Designing a minibinder for the phosphocarrier protein HPr

The target is HPr from Symmachiella, a member of a family of small proteins that relay phosphoryl groups in bacteria.

Target sequence: MSTPSACTREVTVNLENGLHMSPSAQLVQTAQAFGCDITIRKGDRTVDSKSMLDVLTLAAEKGTTLVLEANGDGAQEAIDALDQLFRTNFAAS

Starting binder, 89 residues: QNELLDAEKIENIEAMALLIAEIEDAYSRKDKKLSEEKIEVVIRALRKYFSSEPRYYELVLEFEEALKKGNGEAVIEAARRILEFWEEQ

The site is mostly helical. It includes the target's Met21, Ser22, Ala25, Gln26 and Gln29 in one stretch and Met52, Leu53, Asp54, Leu56 and Thr57 in another, with His20 and Ser51 in loops and Arg45 on a strand. All structures and binding changes here are computed, not measured. Each step edits the binder and is compared with the baseline, the best design so far.

1. With phenylalanine in place of Leu19, would you expect a stronger or weaker binder? Result: Much weaker, by prediction. Leu19, on the binder's first helix, nestles against target Met21, Met52, Leu53 and Leu56. The ring loses Leu53, and although binder Glu22 gains a backbone hydrogen bond there, this greasy patch seems to suit leucine's shape better.

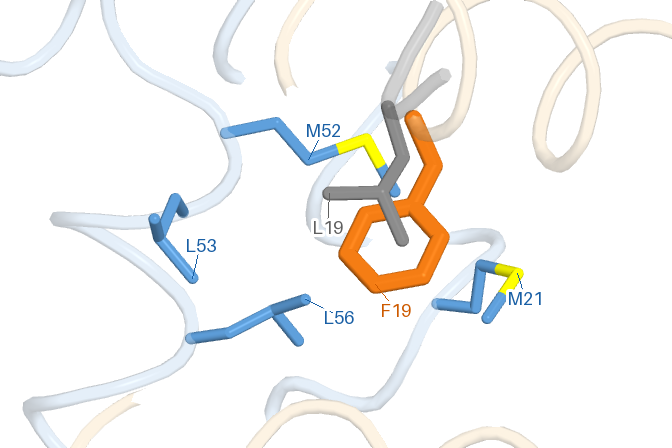
Phenylalanine in place of Leu19 beside target Met21, Met52, Leu53 and Leu56, with the old side chain gray, the new orange and the target blue. Dashes in these pictures mark polar contacts in a single prediction; the description keeps to bonds found in a majority of the models.

2. Would valine in place of Met16, tryptophan in place of Glu22 and histidine in place of Val41 improve on the baseline? Result: No, a large predicted setback. The originals contact target Met21, Ser51 through Leu53, and Leu56 and Thr57, respectively. The variant has no reliable placement, and the blame cannot be divided.

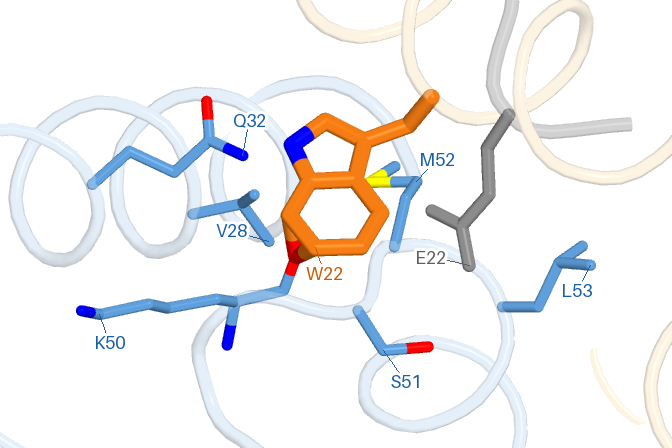
Tryptophan in place of Glu22, with target Ser51, Met52 and Leu53.

3. Tighter or looser binding with lysine in place of Leu19? Result: Far looser in the model, which finds no convincing bound arrangement. Burying a charge among the target's methionines and leucines is probably costly.

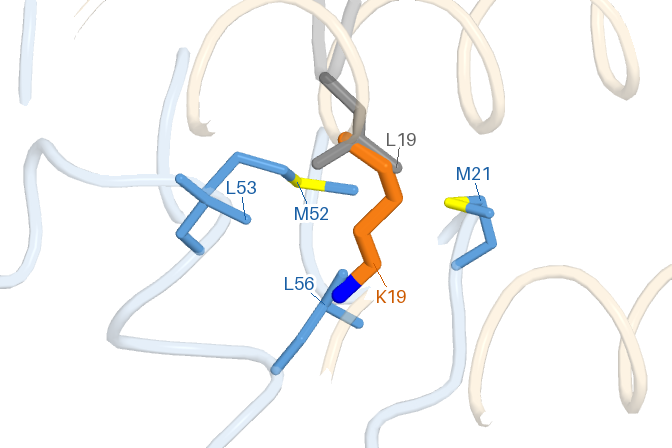
Lysine in place of Leu19, overlaid on the earlier pose near target Met21, Met52, Leu53 and Leu56.

4. Is the binder stronger or weaker with methionine in place of Leu18, glycine in place of Val41 and phenylalanine in place of Val42? Result: Much weaker as predicted, with an uncertain pose. Leu18 rests on target Ala25, Val28, Gln29 and Met52, while Val42 only grazes target Leu53. Glycine removes the side chain covering target Leu56 and Thr57 and may loosen the second helix, though no edit is tested alone.

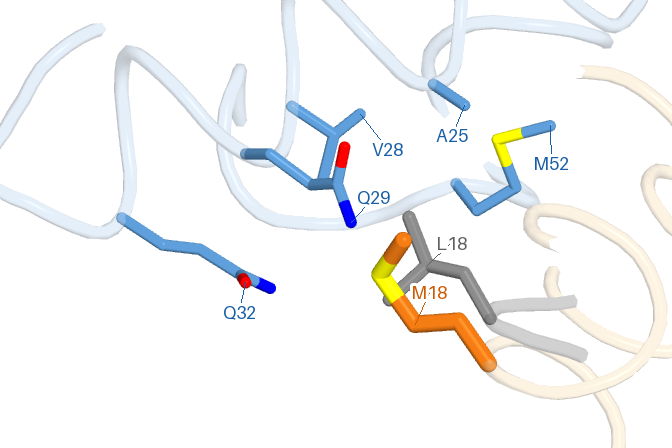
Methionine in place of Leu18, overlaid on the earlier pose near target Ala25, Val28, Gln29 and Met52.

5. Would phenylalanine in place of Met16, arginine in place of Leu34 and arginine in place of Tyr49 beat the baseline? Result: No, a large computed setback, with no dependable pose. Met16 leans on target Met21, Tyr49 brushes it, and Leu34 meets target Leu53. Two new charges beside hydrophobic residues are a possible cause.

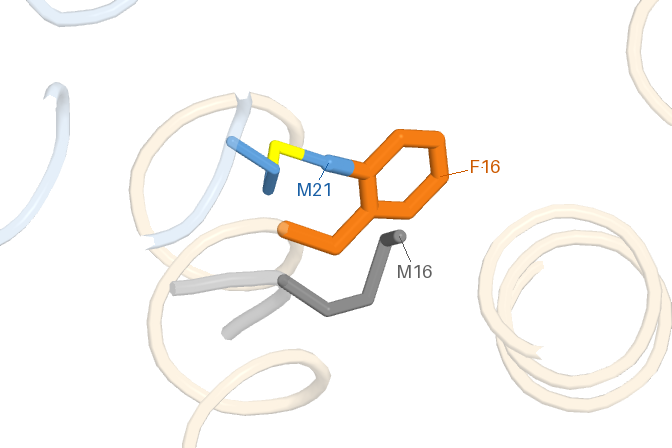
Phenylalanine in place of Met16, with target Met21.

6. Tighter or looser with methionine in place of Leu34? Result: Looser, by prediction. Both side chains reach target Leu53 from a binder loop, so the contacts do not explain the drop.

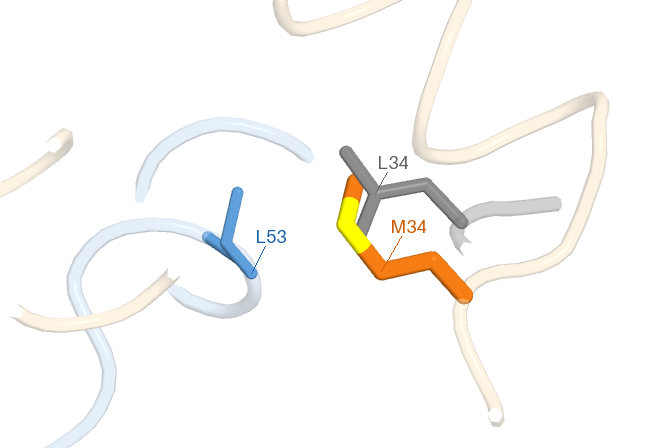
Methionine in place of Leu34, with target Leu53.

7. Would you expect stronger or weaker binding with valine in place of Ala15, isoleucine in place of Leu19 and threonine in place of Glu22? Result: Much weaker in the model, with no settled placement. The originals touch target Met21, the hydrophobic patch and Ser51, respectively. All three replacements branch near the backbone, which may strain the first helix.

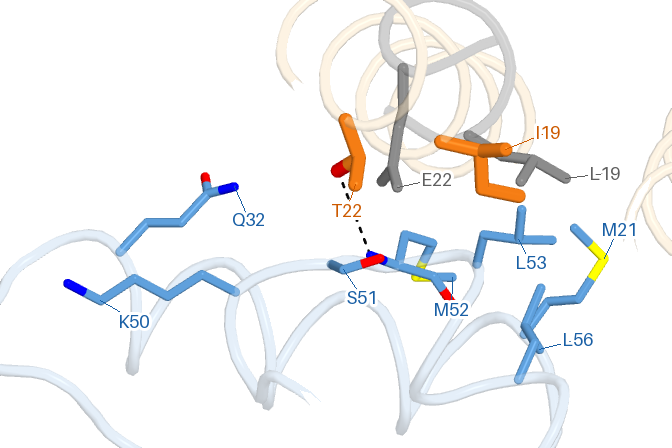
Isoleucine in place of Leu19 and threonine in place of Glu22, with target Met21, Ser51, Met52, Leu53 and Leu56.

8. Would glutamate in place of Ala45 improve on the baseline? Result: Yes, a predicted improvement, and it becomes the baseline. Alanine, on the second helix, scarcely reaches target Met21. Glutamate lies against target His20 and Leu56 and hydrogen-bonds to the Met21 backbone, while binder Tyr49 and Trp86 settle onto Met21. Its length and polar tip appear to fill an unused space.

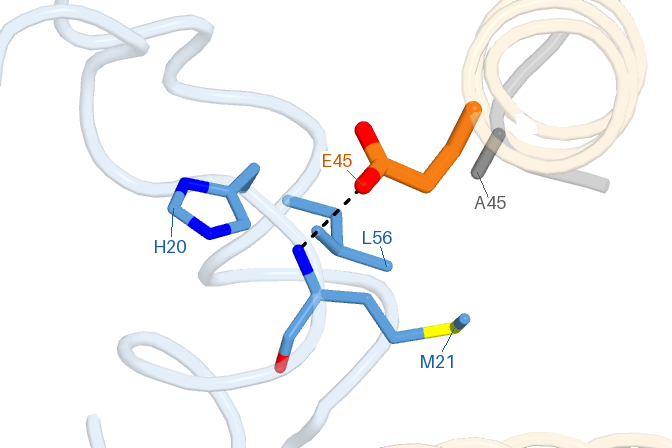
Glutamate in place of Ala45, with target His20, Met21 and Leu56.

9. Tighter or looser with tyrosine in place of Glu11, glycine in place of Ala15 and arginine in place of Ala26? Result: Tighter, by prediction, and all three join the baseline. Glu11 by now only skims target Ser22 and Ala92, whereas tyrosine lies across target Ser22, Ala25 and Gln26. Gly15 gives up alanine's packing on target Met21, and Arg26 just reaches target Leu53. Binder Asn12 and Glu14 gain hydrogen bonds to the target's Ser22 backbone and Gln29, though binder Leu18 and Glu22 lose some packing. The ring may help, but the credit belongs to the set.

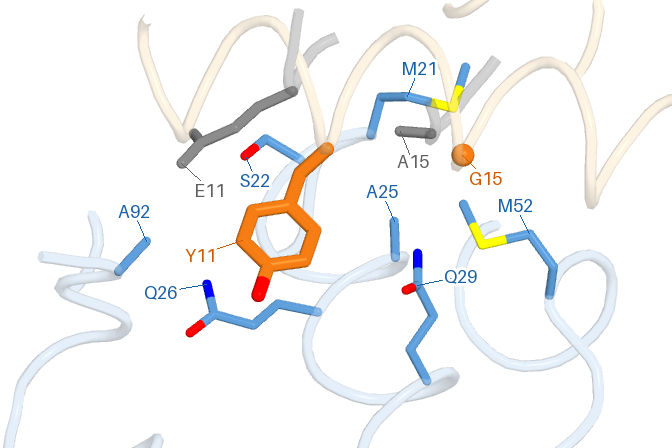
Tyrosine in place of Glu11 and glycine in place of Ala15, with target Met21, Ser22, Ala25 and Gln26.

10. Stronger or weaker with glutamine in place of Leu46? Result: Weaker, as computed. Either residue hardly meets target Met21. Binder Asn12 gains contact with Met21, while binder Ile23 loses target Leu53. The effect may be indirect, through the binder's own packing.

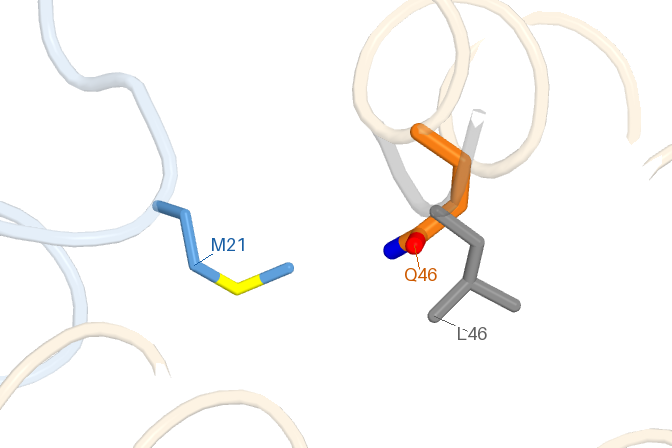
Glutamine in place of Leu46, with target Met21.

11. Would phenylalanine in place of Glu22 beat the baseline? Result: No, a large predicted setback, with no trustworthy pose. Glutamate hydrogen-bonds to target Ser51 and the backbone of Met52 and Leu53, which a phenyl ring cannot do.

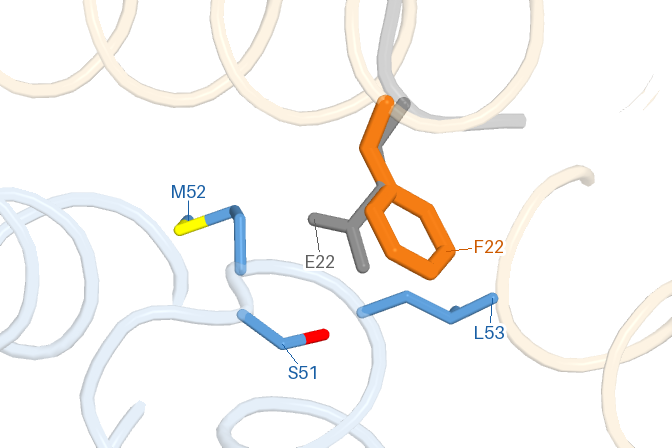
Phenylalanine in place of Glu22, with target Ser51, Met52 and Leu53.

12. Tighter or looser with isoleucine in place of Tyr49? Result: Neither, really, in the model, so tyrosine stays. Both touch target Met21, although binder Asn12 loses its packing on target Ser22. This loop position apparently needs no aromatic ring.

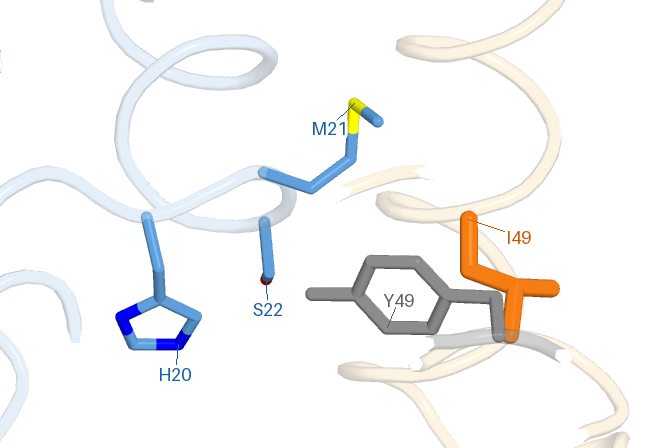
Isoleucine in place of Tyr49, with target His20, Met21 and Ser22.

13. Would you expect a stronger or weaker binder with isoleucine in place of Glu22? Result: Much weaker, by prediction. Isoleucine still rests on target Ser51 and Leu53 but forms none of the hydrogen bonds, suggesting that they are what matters here.

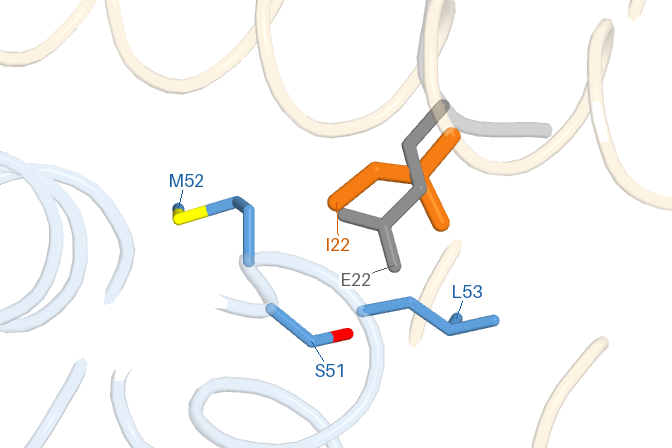
Isoleucine in place of Glu22, with target Ser51, Met52 and Leu53.

14. Would lysine in place of Ile10, aspartate in place of Glu22 and phenylalanine in place of Val42 improve on the baseline? Result: No, a large modelled setback. Position 10 makes no lasting target contact either way. The shorter aspartate keeps hydrogen bonds to target Ser51 and Leu53 but misses the Met52 backbone. Phe42 presses on target Leu53 and Leu56, and nearby contacts shift both ways. Lost reach or crowding could be responsible.

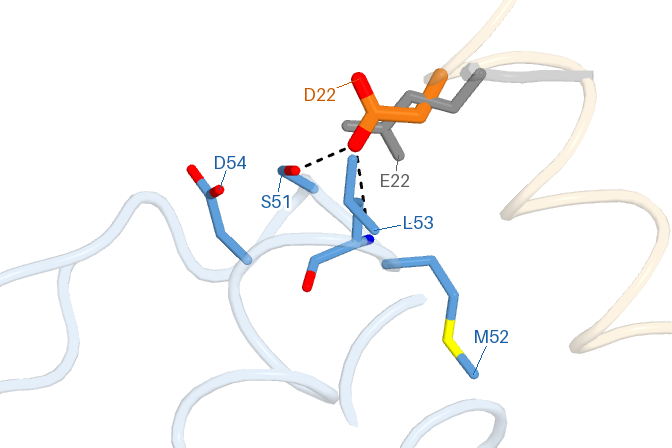
Aspartate in place of Glu22, with target Ser51, Met52, Leu53 and Asp54.

15. Tighter or looser with aspartate in place of Glu8? Result: Neither, as predicted, and the baseline stands. Glutamate grazes target His20 and Ser22, while aspartate hydrogen-bonds to Ser22. At this edge, the bond may merely replace one with water.

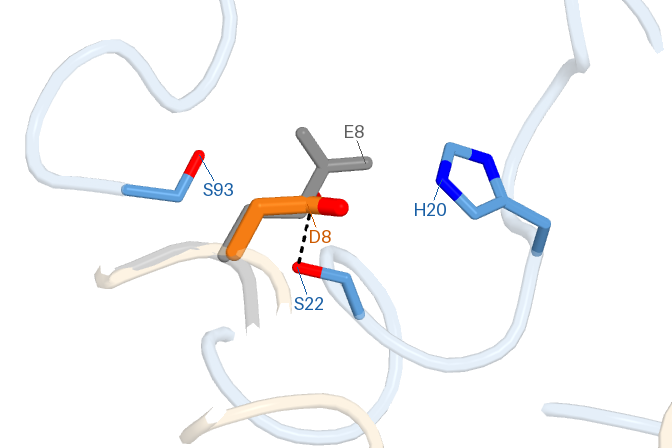
Aspartate in place of Glu8, with target His20, Ser22 and Ser93.

16. Stronger or weaker with valine in place of Leu34, phenylalanine in place of Val42 and aspartate in place of Arg44? Result: Much weaker, as computed. Val34 keeps contact with target Leu53, Phe42 moves against it, and position 44 stays clear of the target. Binder Asn12 and Leu19 gain target Met21, but binder Ile23 and Glu45 lose target Leu53 and His20, respectively. Phe42 appears in three poor variants, though never alone.

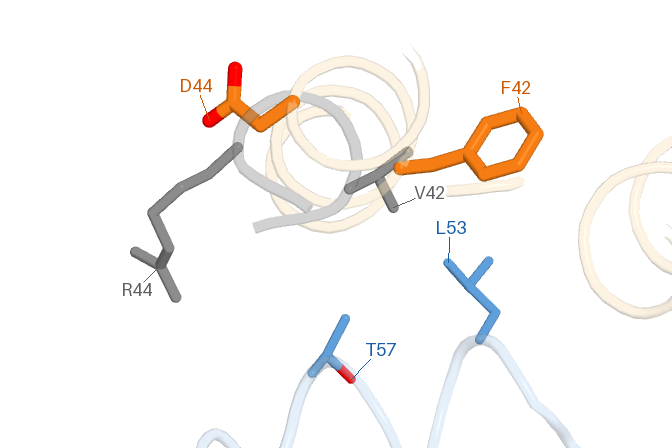
Phenylalanine in place of Val42 and aspartate in place of Arg44, with target Leu53 and Thr57.

The best design comes from step 9 and carries Tyr11, Gly15, Arg26 and Glu45. It is predicted to bind far better than the start, with a confidently modelled interface.

Final sequence: QNELLDAEKIYNIEGMALLIAEIEDRYSRKDKKLSEEKIEVVIRELRKYFSSEPRYYELVLEFEEALKKGNGEAVIEAARRILEFWEEQ

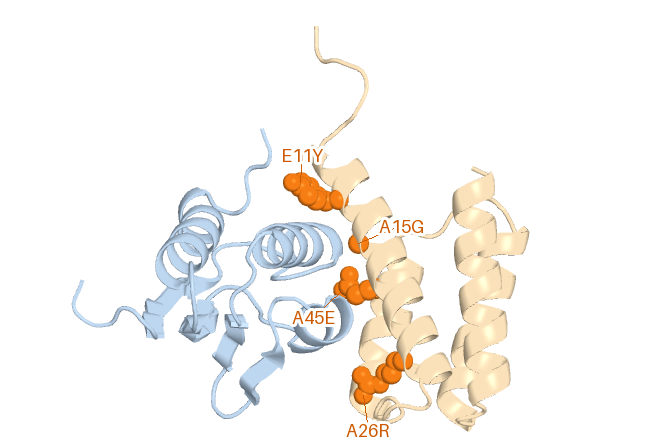
The final complex, with the target pale blue, the binder pale orange and side chains that differ from the start as orange spheres.

What does this target want from a binder? The predictions favor a hydrophobic center, with binder Leu19 against target Met52, Leu53 and Leu56, flanked by binder Met16, Leu18, Ile23, Leu34 and Val41. They favor two glutamates that reach the target's backbone: Glu22 at Ser51 through Leu53, and Glu45 at Met21. At the rim, the preferred design has Tyr11 (introduced with Gly15 and Arg26), hydrogen bonds from Asn12 and Glu14, and salt bridges from Glu37 and Lys38 to target Arg45 and Asp54. Binder position 8 accepts either acid, and position 49 either tyrosine or isoleucine.

The predictions disfavor a ring or a positive charge at binder position 19, hydrophobic replacements for Glu22, methionine at 34 and glutamine at 46. Aspartate at 22 and phenylalanine at 42 are also suspect, though tested only alongside other edits.